Client: How does an antibody grip a site rich in arginine and lysine that also contains acidic and nonpolar side chains? My target is a YlxR domain-containing protein from Chloroflexota.

Target: MLRARDAKKRKLTLKRMSRKNKHIPQRTCIACRQTRDKENLIRLVCSDGGIVEVDPSAKKPGRGAYLCLQKDCWEIGLKGNRLEHALRTKLSIDNRQALIEYSNNLPGGSRI

Starting antibody Fv: VH: QVQLVQSGAEVKKPGSSVKVSCKASGGTFSNYNIHWVRQAPGQGLEWMGEIKLRFGIRDYNQRFKGRVTITADESTSTAYMELSSLRSEDTAVYYCARNELGIPSMYLDIWGQGTLVTVSS VL: DIVMTQTPLSLSVTPGQPASISCRSSQSLLDDDGYTYLHWYLQKPGQSPQLLIYEVSNRASGVPDRFSGSGSGTDFTLKISRVEAEDVGVYYCMQITIGSLTFGQGTKLEIK

Co-folded model of the target and the binder:
Amino acid sequence: MLRARDAKKRKLTLKRMSRKNKHIPQRTCIACRQTRDKENLIRLVCSDGGIVEVDPSAKKPGRGAYLCLQKDCWEIGLKGNRLEHALRTKLSIDNRQALIEYSNNLPGGSRI
Amino acid sequence: QVQLVQSGAEVKKPGSSVKVSCKASGGTFSNYNIHWVRQAPGQGLEWMGEIKLRFGIRDYNQRFKGRVTITADESTSTAYMELSSLRSEDTAVYYCARNELGIPSMYLDIWGQGTLVTVSS
Amino acid sequence: DIVMTQTPLSLSVTPGQPASISCRSSQSLLDDDGYTYLHWYLQKPGQSPQLLIYEVSNRASGVPDRFSGSGSGTDFTLKISRVEAEDVGVYYCMQITIGSLTFGQGTKLEIK
Repeated sequence: MLRARDAKKRKLTLKRMSRKNKHIPQRTCIACRQTRDKENLIRLVCSDGGIVEVDPSAKKPGRGAYLCLQKDCWEIGLKGNRLEHALRTKLSIDNRQALIEYSNNLPGGSRI
Repeated sequence: QVQLVQSGAEVKKPGSSVKVSCKASGGTFSNYNIHWVRQAPGQGLEWMGEIKLRFGIRDYNQRFKGRVTITADESTSTAYMELSSLRSEDTAVYYCARNELGIPSMYLDIWGQGTLVTVSS
Repeated sequence: DIVMTQTPLSLSVTPGQPASISCRSSQSLLDDDGYTYLHWYLQKPGQSPQLLIYEVSNRASGVPDRFSGSGSGTDFTLKISRVEAEDVGVYYCMQITIGSLTFGQGTKLEIK
């Protein structure tokens, strides 16, 4: 009886320590090249059909590219070929426009 | 036709500061990441820091322990590097170089001509 | 900081013979976007550095095909298949990844 209680206490303590010591992977924004915890970035992925889409769960298979939760990074990331380079694909005009529209819901940058 | 033209050579005393300018022509200056790289006589290249103009982000090599300040004036398309508390070991040629945001490879494709800074008593 | 180690630091090469320069990093240069931002520069006597090879193996514009780059992870190589007199100077590898930029020590190439 005491050993079962001690095992539960140990398990809860390890669970608490594991949460405190959880390593959050870091990724680099393709626009500003700053490294942030993955939860502070938006993942984009190229689907099997060659369409680049937002991956909110970060669990879709394939190569990912990351952008900050800031509109300024999306403006730069969607200009030119940065996203195409990172994902090794081409963005159609419609695909690029859809990603721009997604970014319009993000907070504006306060830089410059 | 993009060029980076640097200010002229300087002779400085230990303990003073130097501010080297780097004027860009051609292209869109606000899309530049301007790097500063120095080369002591007979030595290799040493990265000092950069400014990402579009984002206002400055990154410095910690080897300089806060002695380097990188700034820019967009109205004149000019970047600056200031090195304070000069020592004789800071005698070097100082280069500016750019990466342009449209180049995802982040290589330094355009370099200034270099600025010799001599630190002597 | 990522330390870049070049070997050899000096080469003396008979014209027409091959040359090989090694660059080794203290940690993997594979970025989280799947690219390796390892570049090679040549500094000819009295000149500013100039880009030679970008992203491990891509020749910059105007660079002769006798120059080639290869490698991955931590080990990279620049090769010159047939050294010419105009190839004299100092060769630098450079990495630009996670928040830093570092050069190798340089390899001086001379004609004997």

Consultant: It has to match charge and shape locally, repaying the cost of stripping water from polar groups. The structures and binding effects discussed here, however plausible, are computed rather than measured. Numbering is sequential along each chain, and each candidate is compared with the parent sequence, the best design so far.

Client: The first candidate has glutamate in place of heavy Arg54, which forms a salt bridge with target Glu75, rests on Ile76 and lies near Lys79. What is the impact on binding strength?

Consultant: Predicted strength decreases sharply, and no reliable pose emerges. Reversing the charge probably turns attraction to Glu75 into repulsion.

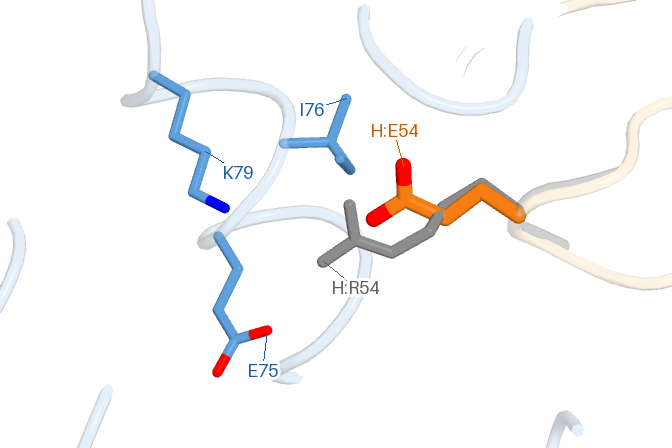
Glutamate (orange) in place of heavy Arg54 (gray), overlaid on the parent pose, with target Glu75, Ile76 and Lys79 (blue). Each close-up shows one of several predicted models, with close polar atoms joined by dashes; the text counts only contacts that most of the models share.

Client: Heavy Ile103 only grazes target Arg82. What is the consequence of tyrosine in its place?

Consultant: None to speak of, as predicted. Tyrosine meets target Gly80, and contacts form elsewhere with target Lys79 and Asp72, but hydrogen bonds to target Arg82 and Thr28 disappear. These changes may cancel, and isoleucine stays.

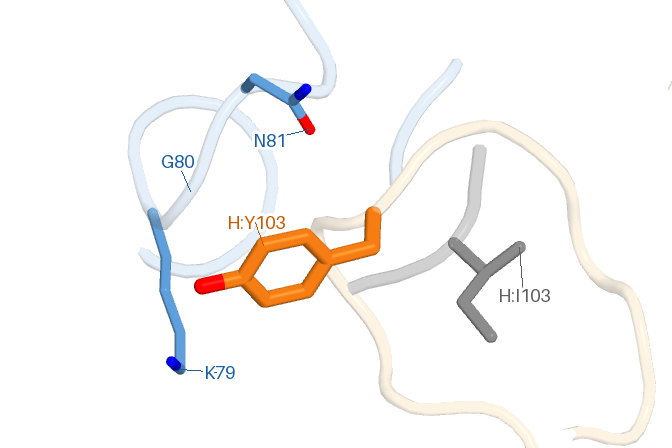
Tyrosine in place of heavy Ile103, with target Lys79, Gly80 and Asn81.

Client: Heavy Leu101 lies against target Ile76, and its backbone hydrogen-bonds to Arg82. With aspartate in its place, would binding suffer?

Consultant: Yes, binding is expected to suffer. The pose is uncertain, but putting a carboxylate against nonpolar Ile76 is plausibly costly.

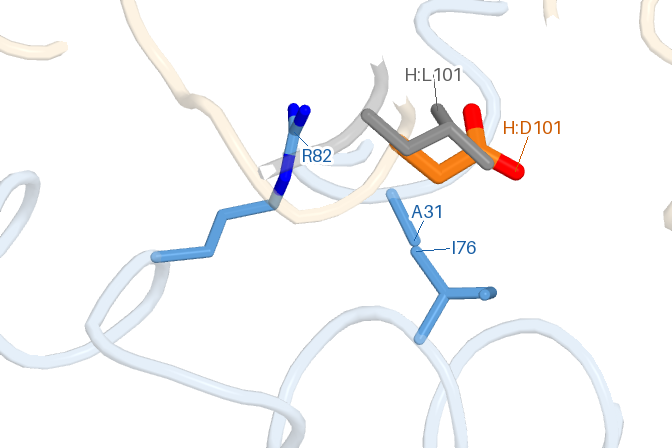
Aspartate in place of heavy Leu101, with target Ala31, Ile76 and Arg82.

Client: What is the impact of threonine in place of heavy Arg54, the partner of target Glu75 and Ile76?

Consultant: Computed binding strength falls steeply, with no dependable pose. Threonine is neutral, so losing arginine's charge and reach seems damaging even without added repulsion.

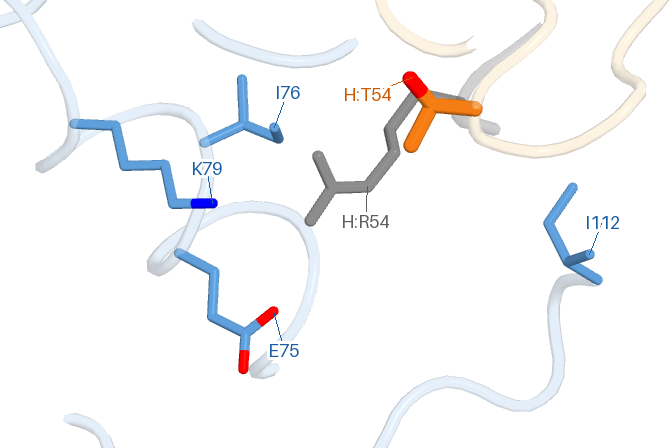
Threonine in place of heavy Arg54, overlaid on the parent pose, with target Glu75, Ile76, Lys79 and Ile112.

Client: Light Glu55 hydrogen-bonds to target His85. How would you sum up histidine in its place?

Consultant: A large predicted decline. The geometry is unresolved, but a mostly neutral ring probably substitutes poorly for a flexible carboxylate accepting that hydrogen bond.

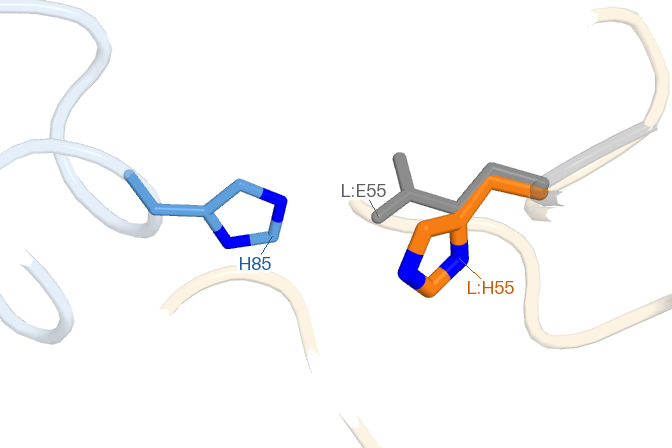
Histidine in place of light Glu55, overlaid on the parent pose, with target His85.

Client: Heavy Pro104 nestles against target Asn81, Arg82 and His85. Would binding suffer with tyrosine in its place?

Consultant: Yes, modelled binding suffers, and no pose is trustworthy. Tyrosine may be too bulky here, or the loop may need proline's rigidity.

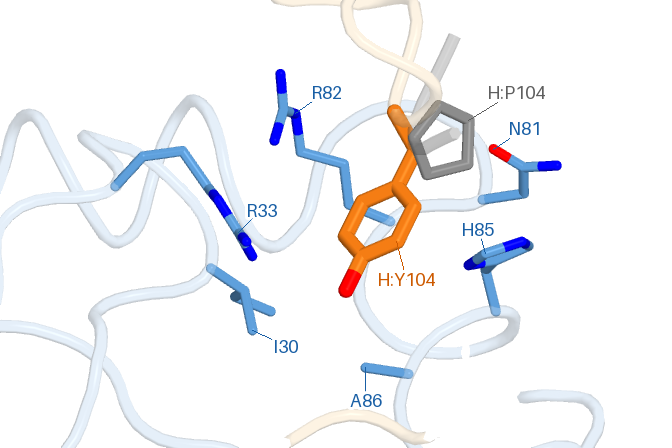
Tyrosine in place of heavy Pro104, with target residues including Asn81, Arg82 and His85.

Client: Light Ile98 just brushes target Thr35. What does proline in its place do to binding strength?

Consultant: Predicted strength increases, so this mutation enters the parent sequence. Proline sits against target Thr28, and its ring may also steady the light chain's third binding loop.

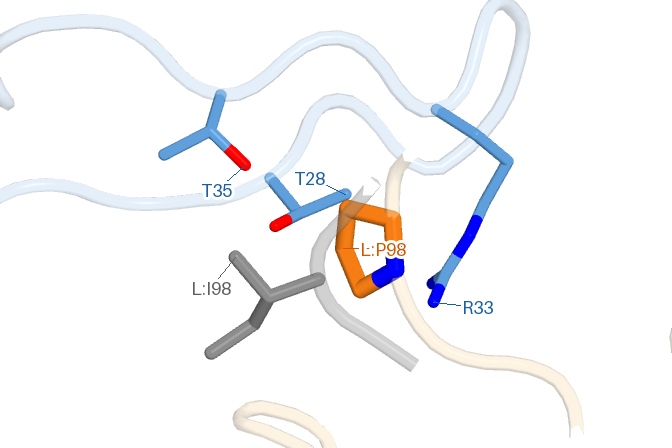
Proline in place of light Ile98, with target Thr28, Arg33 and Thr35.

Client: Light Asp33 now has a salt bridge to target Arg33, and its backbone hydrogen-bonds to target Arg63 and Arg88. Your short verdict on glutamate in its place?

Consultant: Decline, by prediction. Only the Arg88 bond survives, and light Asp31 also loses its bridge to target Arg33. The charge is unchanged, so the extra methylene probably misplaces the carboxylate.

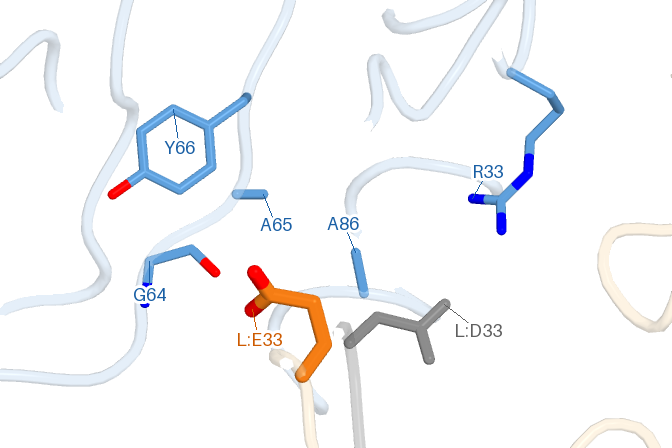
Glutamate in place of light Asp33, with target residues including Arg33, Tyr66 and Ala86.

Client: In this parent sequence, heavy Arg54 bridges to both Asp72 and Glu75 of the target and touches Ile76. Would binding suffer with glutamate in its place here?

Consultant: Yes, predicted binding again suffers badly, without a credible pose. An acid facing these acids would presumably be repelled.

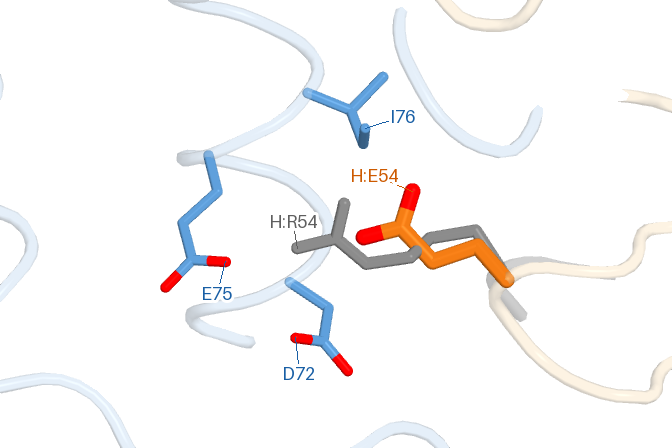
Glutamate in place of heavy Arg54, overlaid on the parent pose, with target Asp72, Glu75 and Ile76.

Client: Starting from those same contacts, what is the impact of leucine in place of heavy Arg54?

Consultant: Modelled strength decreases. Leucine keeps the Ile76 contact but forms no salt bridges, and light Asp33 loses its bridge to target Arg33. The retained packing may explain why the drop is milder than with threonine or glutamate.

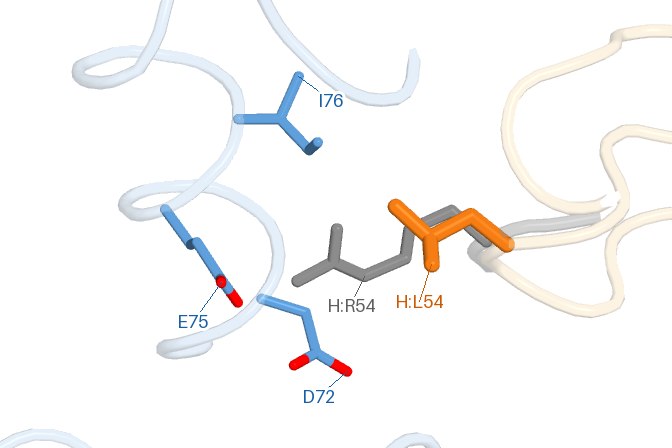
Leucine in place of heavy Arg54, with target Asp72, Glu75 and Ile76.

Client: Light Pro98 rests on target Thr28. Briefly, what follows from glutamate in its place?

Consultant: A decline in computed binding. Glutamate lies against target Gln34 and Thr35 instead, while heavy Arg54 ends up near the like charge of target Lys79. Losing proline's packing and stiffness may shift the fit, and proline stays.

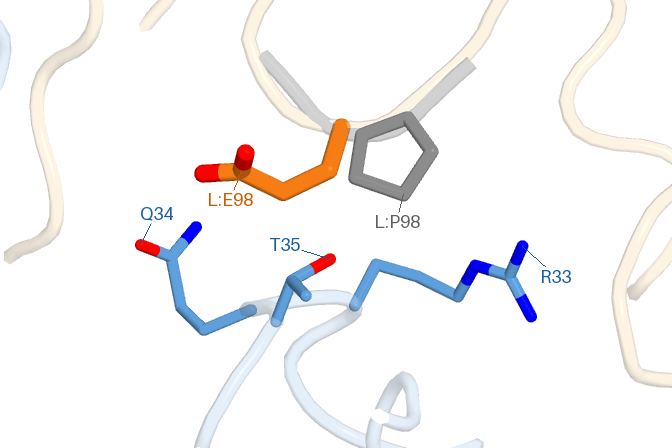
Glutamate in place of light Pro98, with the parent overlaid on the new pose beside target Arg33, Gln34 and Thr35.

Client: Heavy Phe55 fits against target Ala31, Cys32, Asp72, Cys73 and Ile76. With histidine in its place, would binding suffer?

Consultant: Yes, it is predicted to suffer greatly. No pose is convincing, but this largely nonpolar patch probably suits a smaller, polar ring poorly.

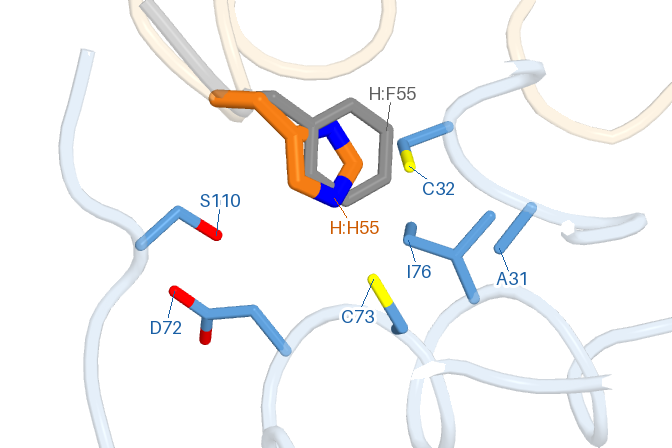
Histidine in place of heavy Phe55, overlaid on the parent pose, with target residues including Ala31, Cys32, Cys73 and Ile76.

Client: Heavy Gly102 scarcely reaches target Asn81. How does aspartate in its place affect binding strength?

Consultant: Expected strength increases, and the mutation joins light Pro98 in the parent sequence. Aspartate forms a salt bridge with target Lys79, the likely source of the gain. Heavy Lys52 also trades its packing against target Cys32 for a hydrogen bond to that residue's backbone.

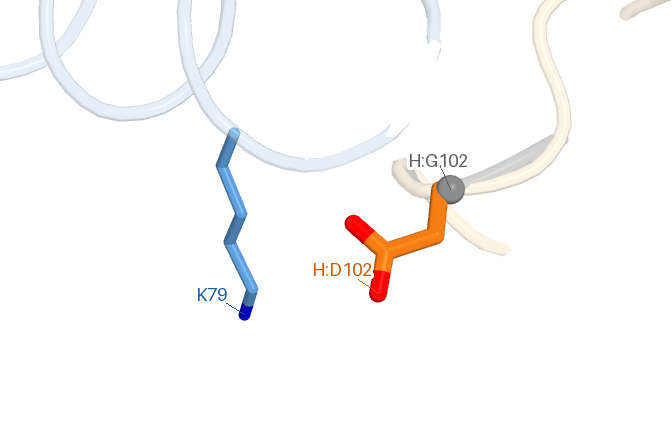
Aspartate in place of heavy Gly102, with target Lys79.

Client: Heavy Leu101 still touches target Ile76 and bonds through its backbone to Arg82. What is the consequence of asparagine in its place?

Consultant: None of note is predicted, so leucine stays. Both contacts persist, and heavy Asp59 gains a hydrogen bond to target Gln34. Asparagine is about aspartate's size, which suggests that charge caused the earlier decline here, although the parent sequence has since changed.

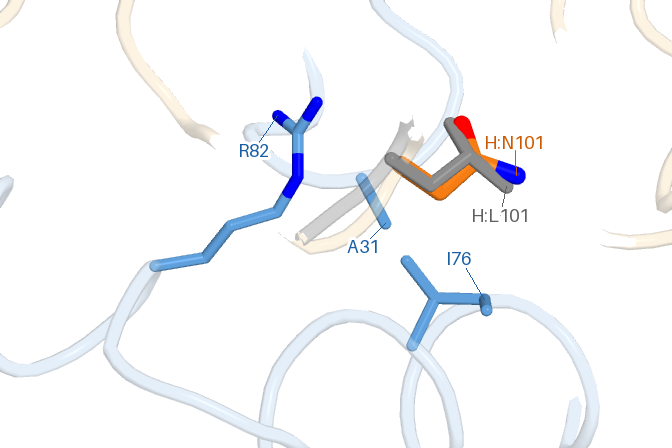
Asparagine in place of heavy Leu101, with target Ala31, Ile76 and Arg82.

Client: Would binding suffer with leucine in place of heavy Phe55, which still covers target Ala31, Cys32, Asp72, Cys73 and Ile76?

Consultant: Yes, computed binding suffers. Leucine no longer reaches Ala31 or Cys73. Heavy Lys52 also loses its bond to target Cys32, and heavy Arg54 its bridge to target Asp72. Being nonpolar seems insufficient without the ring's breadth.

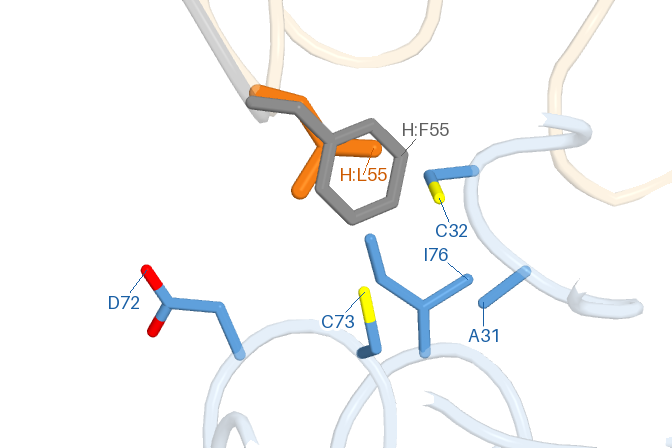
Leucine in place of heavy Phe55, with target Ala31, Cys32, Asp72, Cys73 and Ile76.

Client: Light Tyr35 leans on target His85 and Arg88 and hydrogen-bonds to the His85 backbone. What is the impact of arginine in its place?

Consultant: Predicted binding strength increases, and the mutation is kept. Arginine stays against His85, gives up the backbone bond and the Arg88 contact, and hydrogen-bonds to target Asn81. Its reach may help, though these contacts do not fully explain a gain on so basic a surface.

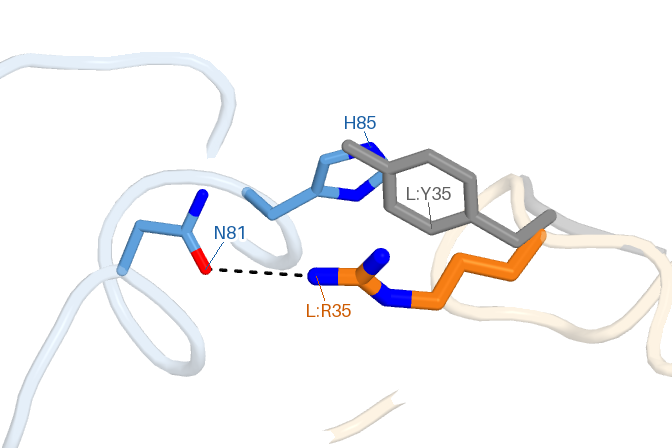
Arginine in place of light Tyr35, with the parent overlaid on the new pose beside target Asn81 and His85.

Client: Which candidate is best overall?

Consultant: The one combining heavy Asp102 with light Arg35 and Pro98. It is predicted to bind far better than the start, with a confidently modelled interface.

Its sequence: VH: QVQLVQSGAEVKKPGSSVKVSCKASGGTFSNYNIHWVRQAPGQGLEWMGEIKLRFGIRDYNQRFKGRVTITADESTSTAYMELSSLRSEDTAVYYCARNELDIPSMYLDIWGQGTLVTVSS VL: DIVMTQTPLSLSVTPGQPASISCRSSQSLLDDDGRTYLHWYLQKPGQSPQLLIYEVSNRASGVPDRFSGSGSGTDFTLKISRVEAEDVGVYYCMQITPGSLTFGQGTKLEIK

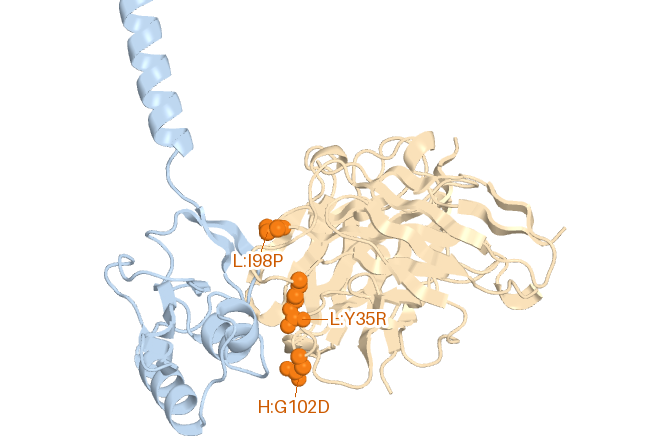
The final complex, with the target pale blue, the binder pale orange and the side chains that differ from the start as orange spheres.

Client: So what does this target want from a binder?

Consultant: The predictions favor a broad nonpolar ring at heavy 55, against target Ala31, Cys32, Cys73 and Ile76, beside a long, positive arginine at heavy 54 for target Asp72 and Glu75. They favor acids with specific partners: heavy Asp102 for target Lys79, light Asp31 and Asp33 for target Arg33, and light Glu55 for target His85. Proline suits heavy 104 and light 98, and arginine suits light 35.

Heavy 101 tolerates asparagine and heavy 103 tolerates tyrosine, without predicted gain. The predictions argue against replacing heavy Arg54, shrinking heavy Phe55 or making it polar, adding bulk at heavy 104, lengthening light Asp33, or putting histidine at light 55. Basic as the target is, they also disfavor acids at heavy 101 and light 98, so each charge should be chosen for its immediate neighbors.